Designing a minibinder against a DUF6922 domain

A tryptophan, next to a tyrosine on the same helix, is the landmark of this site on the DUF6922 domain-containing protein from the Parcubacteria group. Our binder is a 64-residue helical miniprotein. Every structure and outcome here is computed, and none is measured.

Target: MLPNFLQTALWSYDLKKMTKNRYKNLIITQILNFGDWRQLQWLLQNYSAKEIKEVLKNPARGMWRADVINYWEKIFNIRIPKSKALKALWPPYAK

Starting binder: MTEEQKKEIERLKKELEELAKKSKKKGEADRYVEGMEFVVEGNTPEEAIEVLKNLIKEVEADLQ

Predicted structure:
């Protein structure tokens, strides 16, 4: 069961219907984009760095902000192909 | 991770923390300080050192 304090990053989801493993990509995506420090620390405690980086390397279409992608690229020392990054952006006209 | 790498990482973390206090772009610099745990946990020791050095350079440039 997901802890209640994650609700602010997962505001449109019913935490009672979610599990860590089945919803891994969504949970990591939402917390990397909208999470506060407590929620980000929870990510490190519940997923490996490899799992987190894989989600970032394959960012879901329309789920990401450009400044967030840029920040995590610097932190994890990775570069996401521009075509993948652009398709991931919300709003879709961010350059 | 070698003892030398541990010492270097700690030195770089402290340097970044001190620079962040002086930054004109405090929101960005504070965000880098917050992310240091991910830098260390998410990279090899060699990569973590490189990332920290690059973040320091970026914050230093903002002081100018």
């Amino acid at each position: 069961m997901l802890p209640n304090f994650l609700q602010t990053a997962l505001w449109s989801y019913d935490l009672k219907k979610m599990t860590k493993n089945r919803y891994k990509n969504l949970i990591i995506t939402q917390i990397l984009n909208f999470g506060d420090w407590r929620q980000l620390q929870w990510l490190l405690q519940n997923y490996s760095a490899k799992e987190i980086k894989e989600v970032l390397k394959n960012p879901a279409r329309g789920m990401w902000r450009a400044d967030v992608i840029n920040y995590w690229e610097k932190i994890f020392n990775i570069r996401i192909p521009k075509s993948k990054a652009l398709k991931a952006l919300w709003p879709p006209y961010a350059k | 991770m070698t003892e030398e790498q541990k010492k270097e990482i700690e030195r770089l973390k402290k340097e970044l923390e001190e620079l962040a206090k002086k930054s004109k772009k405090k929101g960005e610099a504070d965000r880098y300080v917050e992310g240091m745990e991910f830098v260390v946990e998410g990279n090899t020791p060699e990569e973590a050192i490189e990332v920290l050095k690059n973040l320091i350079k970026e914050v230093e440039a903002d002081l100018q």

The binder makes most of its starting contacts through helix 2. Its Phe38 lies against target Trp37, Leu40, Leu44, Phe76 and the landmark Trp72, while its Arg31 and Tyr32 meet target Tyr71. Each mutant changes the binder and is compared with the current lead, the best design so far. Only an improvement replaces that lead.

1. Q: What happens to binding if we go with Glu34Tyr, Val39Arg and Glu50Met?
A: Predicted binding gets much weaker. In the starting binder, Glu34 rests on target Trp37, Val39 meets target Ile75, and Glu50 grazes target Asn77. The mutant cannot be placed reliably, so its contacts are unknown. A charged arginine beside nonpolar Ile75 is one plausible problem.

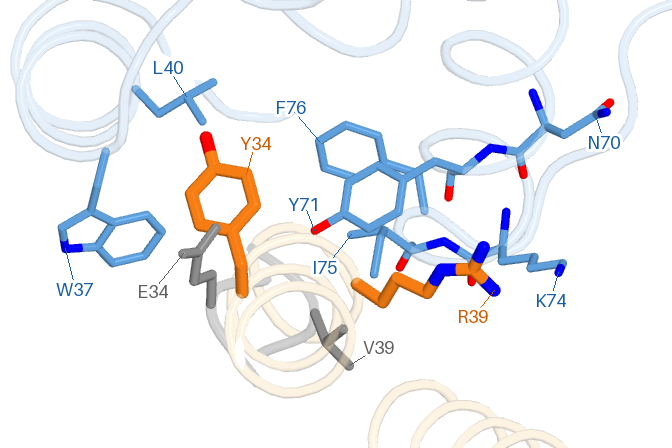
Glu34Tyr and Val39Arg overlaid on the earlier pose near target Trp37 and Ile75, with old side chains gray, new ones orange and target residues blue. Only one of the repeated predictions is pictured each time, with dashes for its possible hydrogen bonds; the discussion ignores those that don't recur across predictions.

2. Q: Do Gly35Ala, Val39Ile and Glu41Lys impair binding to the target?
A: No, they improve predicted binding. Binder Gly35 only brushes target Trp37, Tyr71 and Ile75, whereas alanine settles against Ile75. Binder Ile39 keeps valine's contact with that same residue, and Lys41 lightly touches target Leu44 as well as Ala49. Alanine may fill a small gap and steady the helix, though no change is tested alone. All three carry forward into the current lead.

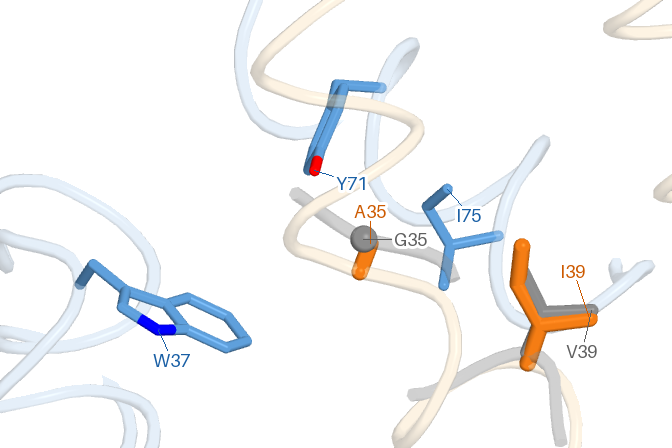
Gly35Ala and Val39Ile with target Trp37, Tyr71 and Ile75.

3. Q: Do Glu17Arg, Asp30Asn and Phe38Tyr reduce the binder's affinity?
A: No, predicted affinity seems to increase. Binder Tyr38 retains phenylalanine's contacts with target Leu40, Leu44, Trp72 and Phe76, reaches Ile52, and hydrogen-bonds to the Leu40 backbone. A ring tipped with a hydroxyl plausibly suits a greasy pocket offering one polar partner. Binder positions 17 and 30 make no lasting target contact before or after, but could contribute indirectly. This mutant becomes the current lead.

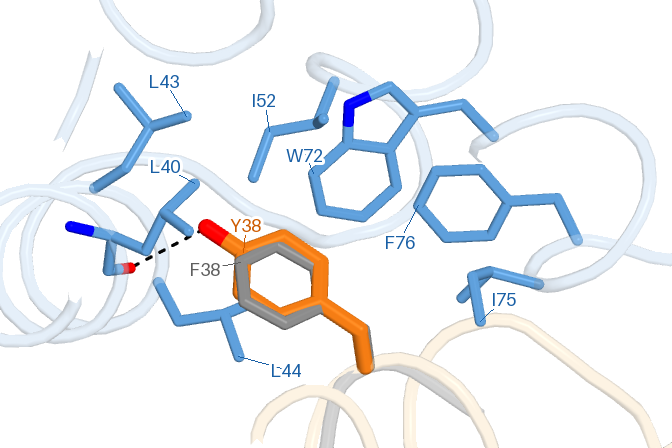
Phe38Tyr among target Leu40, Leu44, Ile52, Trp72 and Phe76.

4. Q: What happens to binding with Tyr32His, Glu37Ala and Tyr38Leu?
A: It is predicted to weaken sharply, and no dependable complex emerges. In the current lead, Tyr32 touches target Tyr71 and hydrogen-bonds to Lys74, while Glu37 leans on target Leu44. Smaller replacements may loosen both patches, and leucine lacks the ring and hydroxyl of binder Tyr38.

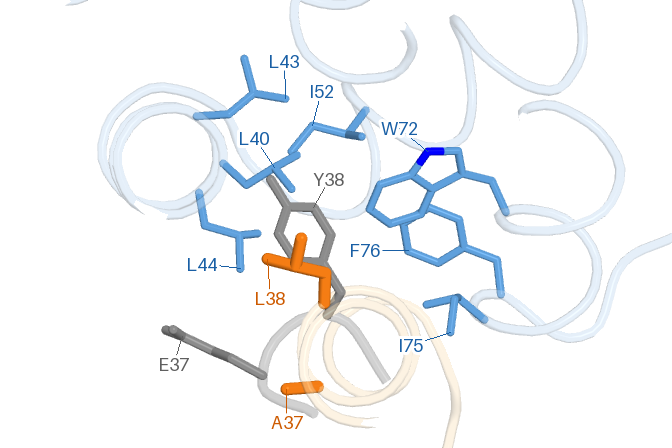
Tyr38Leu and Glu37Ala overlaid on the earlier pose near target Leu40, Leu44 and Trp72.

5. Q: Do Arg31Thr, Glu37Asp and Tyr38Arg impair binding?
A: Yes, modelled binding is severely impaired, leaving the new contacts uncertain. Arginine at binder position 38 would bring a charge into a hydrophobic pocket, which is usually costly. The other two changes shorten side chains that lie against target Tyr71 and Leu44.

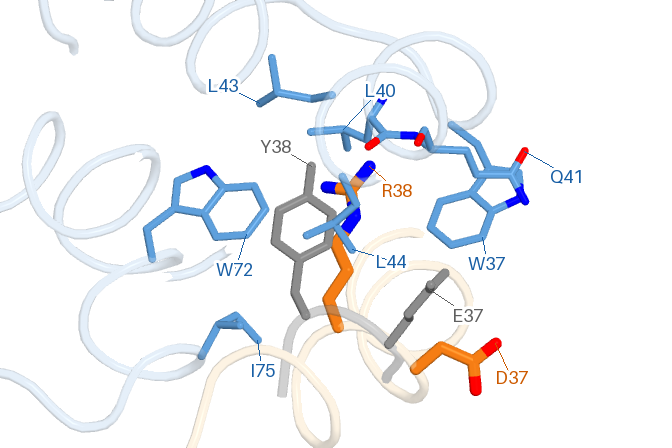
Tyr38Arg and Glu37Asp overlaid on the earlier pose near target Leu40, Leu44 and Trp72.

6. Q: Do Glu34Ala, Ala35Thr and Tyr38Phe reduce affinity?
A: Yes, computed affinity falls a long way. Binder Phe38 keeps the pocket contacts but loses the hydrogen bond to target Leu40. Yet binder Ala34 touches target Leu40 as well as Trp37, Thr35 adds target Trp72 and a hydrogen bond to Tyr71, and binder Glu58 gains packing against target Lys74. The lost bond may matter, but the contacts do not explain so large a fall.

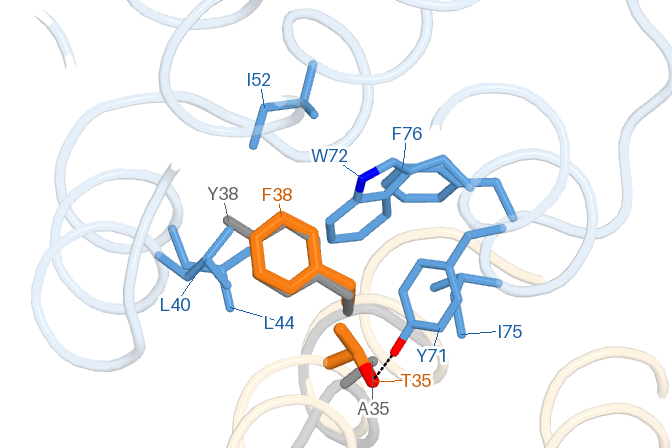
Tyr38Phe and Ala35Thr with target Leu40, Tyr71, Trp72 and Ile75.

7. Q: How does binding respond if we choose Arg31Trp, Tyr32Gln and Glu34Trp?
A: It gets far weaker in the prediction, with no trustworthy placement. The current lead uses these positions to touch target Tyr71 and Trp37 and to hydrogen-bond with Tyr71 and Lys74. Two bulky tryptophans may crowd the target's rings, while glutamine gives up aromatic packing.

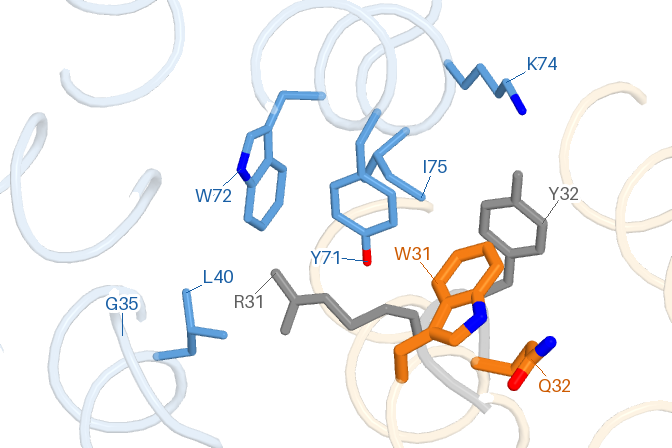
Arg31Trp and Tyr32Gln with target Tyr71, Trp72 and Lys74.

8. Q: Is binding impaired by Glu28Ser, Asn43Tyr and Leu55Tyr?
A: Yes, predicted binding suffers greatly, and the mutant's position is unresolved. In the current lead, loop residue Asn43 hydrogen-bonds to the backbone of target Ile75 and touches Phe76, an arrangement that tyrosine probably cannot copy. Binder Leu55 only skims target Ile75, and binder Glu28 has no regular partner on the target.

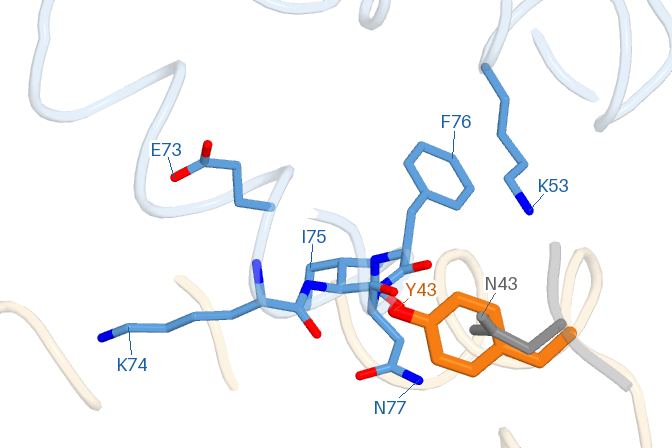
Asn43Tyr overlaid on the earlier pose near target Ile75, Phe76 and Asn77.

9. Q: Do Ala35Val, Tyr38Trp and Glu50Thr lower affinity for the target?
A: Yes, expected affinity drops steeply. With no credible complex to inspect, we can only infer crowding: valine adds a branch where alanine meets target Ile75, and tryptophan enlarges the pocket ring while removing its hydroxyl. Binder Glu50 has little contact to lose.

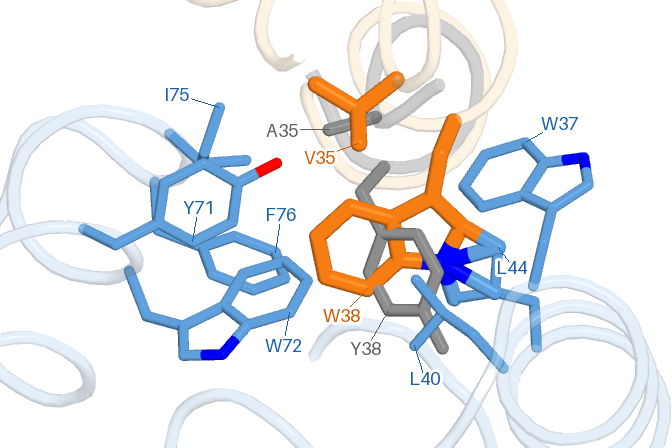
Tyr38Trp and Ala35Val with target Leu40, Trp72 and Ile75.

10. Q: What happens if we go with Tyr32Phe, Ile39Leu and Val51Ile?
A: Modelled binding gets much weaker, and the binder has no clear placement. Phenylalanine cannot make tyrosine's side-chain hydrogen bond to target Lys74, and the other changes reshape side chains touching target Ile75 and Asn77. Even conservative changes can be costly together, though we cannot tell which matters here.

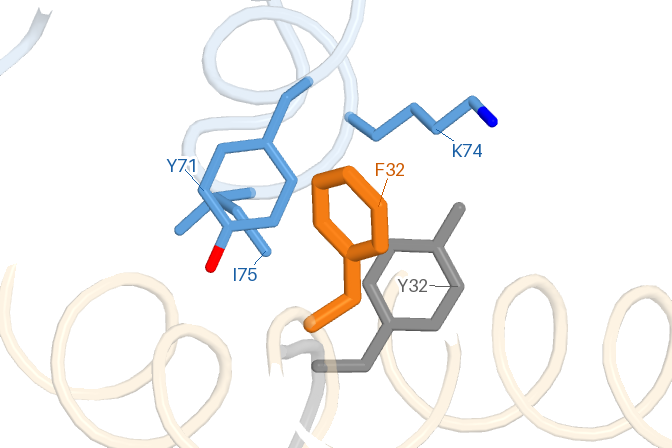
Tyr32Phe overlaid on the earlier pose near target Tyr71, Lys74 and Ile75.

11. Q: Do Ala35Leu, Glu37Asp and Glu47Ser impair binding?
A: Yes, heavily, according to the prediction, which yields no reliable new contacts. Leucine may be too large for alanine's place beside target Ile75, and aspartate offers less carbon chain to lay against target Leu44. Binder Glu47 hardly reaches target Asn77 to begin with.

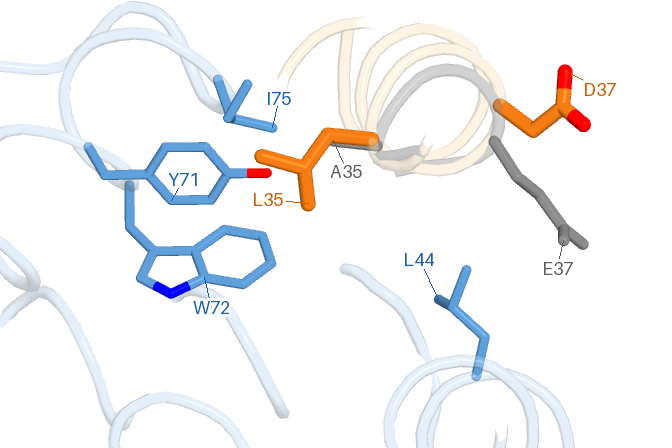
Ala35Leu and Glu37Asp overlaid on the earlier pose near target Leu44 and Ile75.

12. Q: Is affinity reduced by Glu34Leu, Glu50Asp and Leu55Gln?
A: Yes, predicted affinity is far lower, and the complex is uncertain. The old contacts explain little: binder Glu34 rests on target Trp37, while binder Glu50 and Leu55 are marginal to the interface. Swapping leucine for polar glutamine might disturb packing between the binder's own helices.

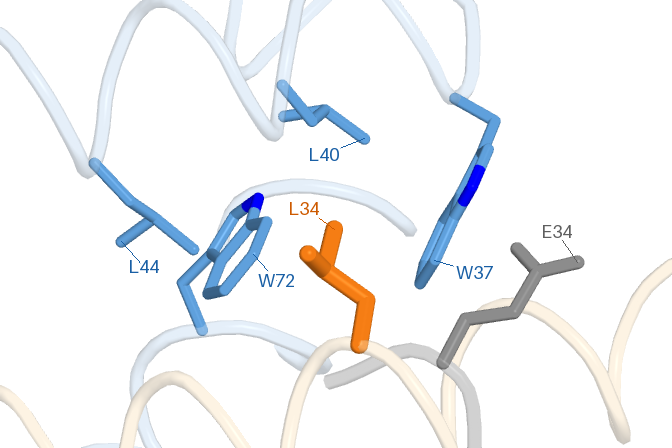
Glu34Leu with target Trp37, Leu40 and Leu44.

13. Q: What becomes of binding with Ala35Val, Lys41Glu and Glu50Gly?
A: It is computed to be much weaker, with no convincing bound arrangement. Valine again adds bulk beside target Ile75. In the current lead, Lys41 lies along target Leu44, a contact the shorter glutamate may lose, and flexible glycine could loosen binder helix 3.

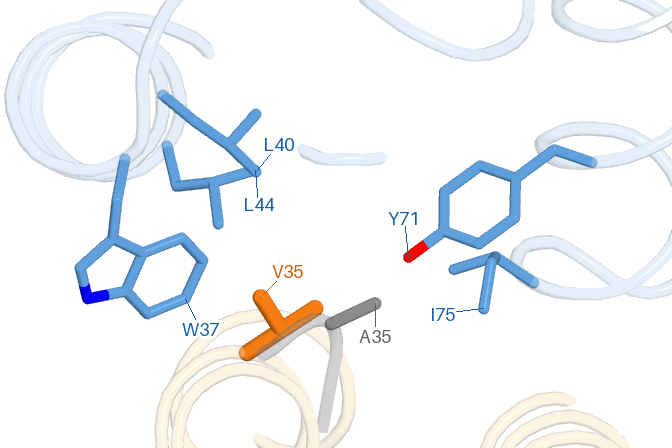
Ala35Val with target Trp37, Tyr71 and Ile75.

14. Q: Do Arg31Trp, Ala35Ile and Tyr38Val impair this binder's hold on the target?
A: Yes, predicted binding is badly impaired, and the new interface is undefined. Valine probably underfills the pocket that binder Tyr38 occupies. Meanwhile, tryptophan and isoleucine add bulk where the current lead already touches target Tyr71 and Ile75.

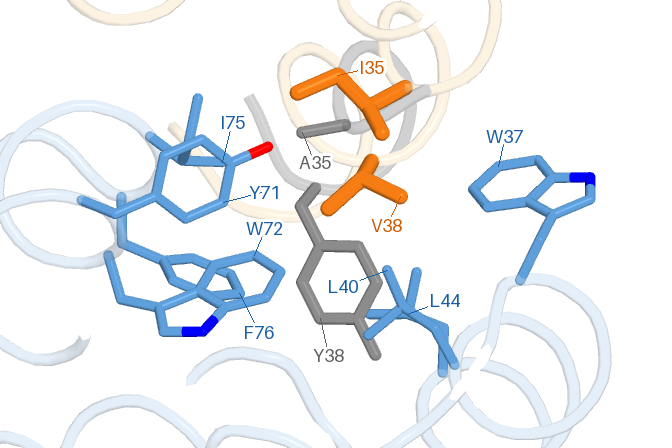
Tyr38Val and Ala35Ile with target Leu40, Trp72 and Ile75.

15. Q: Do Arg31Lys, Tyr32Trp and Glu34Val reduce affinity?
A: Yes, modelled affinity decreases greatly. Binder positions 31 and 32 lose their packing on target Tyr71 and their hydrogen bonds to Tyr71 and Lys74. Lys31 merely grazes target Trp37, and Trp32 finds no consistent partner. Binder Val34 keeps target Trp37 and adds Leu40 and Gln41, apparently too little to compensate.

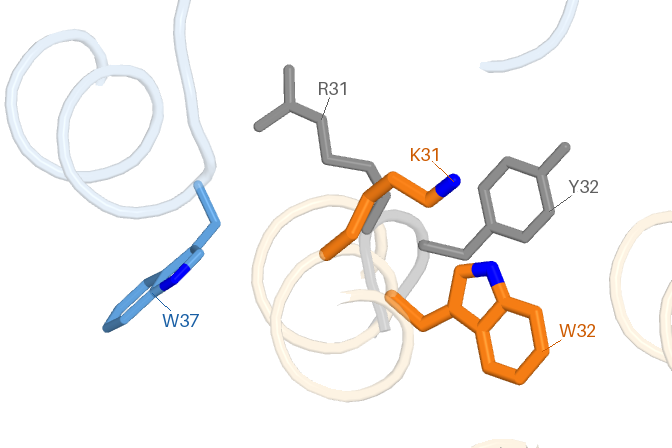
Arg31Lys and Tyr32Trp near target Trp37, with the old binder overlaid on the new pose.

16. Q: What happens to binding if we take Ala35Lys, Ile39Tyr and Leu55Ile?
A: Predicted binding weakens drastically, and the mutant cannot be positioned with confidence. In the current lead, all three positions touch target Ile75, though Leu55 does so only lightly. A long, charged lysine and a broad tyrosine probably fit poorly around that nonpolar side chain.

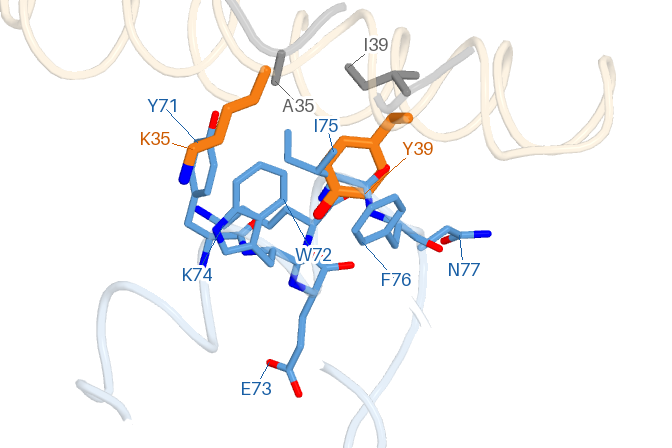
Ala35Lys and Ile39Tyr overlaid on the earlier pose near target Tyr71, Ile75 and Phe76.

17. Q: Do Tyr38Ser, Gly42Met and Asn43Trp impair binding?
A: Yes, the computed loss is large, with no dependable geometry. Serine would leave the target's pocket mostly empty. The two bulky replacements may also distort the end of helix 2, where the Gly42 backbone hydrogen-bonds to target Lys53 and Asn43 bonds to target Ile75.

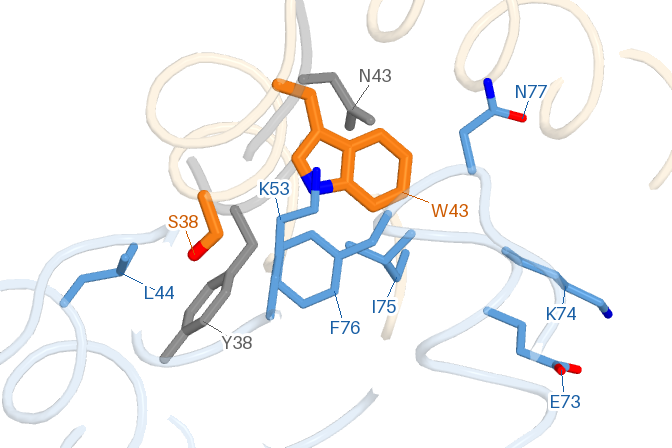
Tyr38Ser and Asn43Trp overlaid on the earlier pose near target Leu44, Lys53 and Phe76.

18. Q: Do Tyr32Glu, Ala35Pro and Tyr38Phe reduce the binder's affinity?
A: Yes, predicted affinity drops sharply, and the new contacts cannot be read reliably. Proline may kink binder helix 2, glutamate removes the ring lying against target Tyr71, and phenylalanine lacks the hydroxyl for bonding to target Leu40.

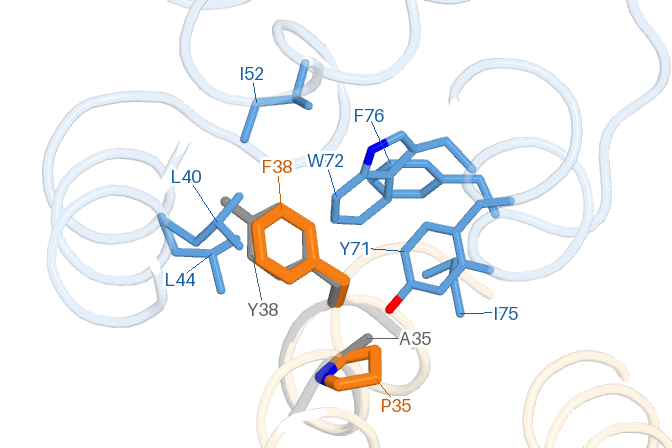
Tyr38Phe and Ala35Pro with target Leu40, Tyr71 and Ile75.

The best design overall is mutant 3, which carries Glu17Arg, Asp30Asn, Gly35Ala, Phe38Tyr, Val39Ile and Glu41Lys. It is predicted to bind far better than the starting binder, through a confidently modelled interface.

Final binder: MTEEQKKEIERLKKELRELAKKSKKKGEANRYVEAMEYIVKGNTPEEAIEVLKNLIKEVEADLQ

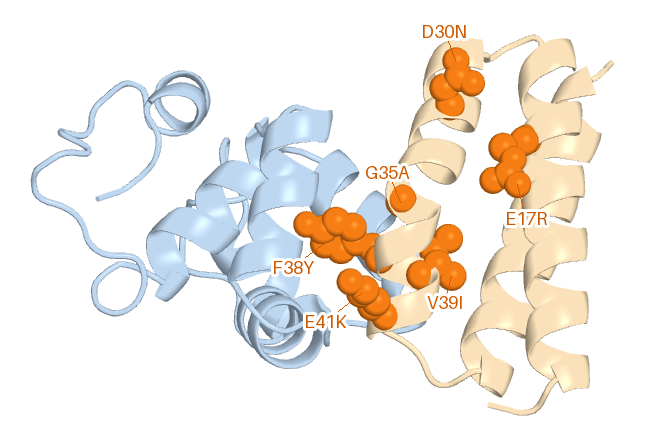
The final complex, with the target pale blue, the binder pale orange and side chains that differ from the start as orange spheres.

So what does this target want? The predictions favor tyrosine at binder position 38, with its ring among target Leu40, Leu44, Ile52, Trp72 and Phe76 and a hydrogen bond to the Leu40 backbone. Against target Ile75, they favor a small alanine at binder position 35 and isoleucine at 39.

Around that core, they favor keeping binder Arg31 and Tyr32 on target Tyr71, with target Lys74 held by a hydrogen bond from Tyr32 and a salt bridge from binder Glu58. The binder's long polar Glu34, Glu37 and Lys41 cover target Trp37 and Leu44, its compact Gly42 and Asn43 supply hydrogen bonds, and its Val51 meets target Asn77.

The predictions disfavor mutants that enlarge binder Ala35, replace Tyr32 or Tyr38, or put bulky groups at positions 42 and 43. Because every mutant combines several changes, each of these preferences remains an inference.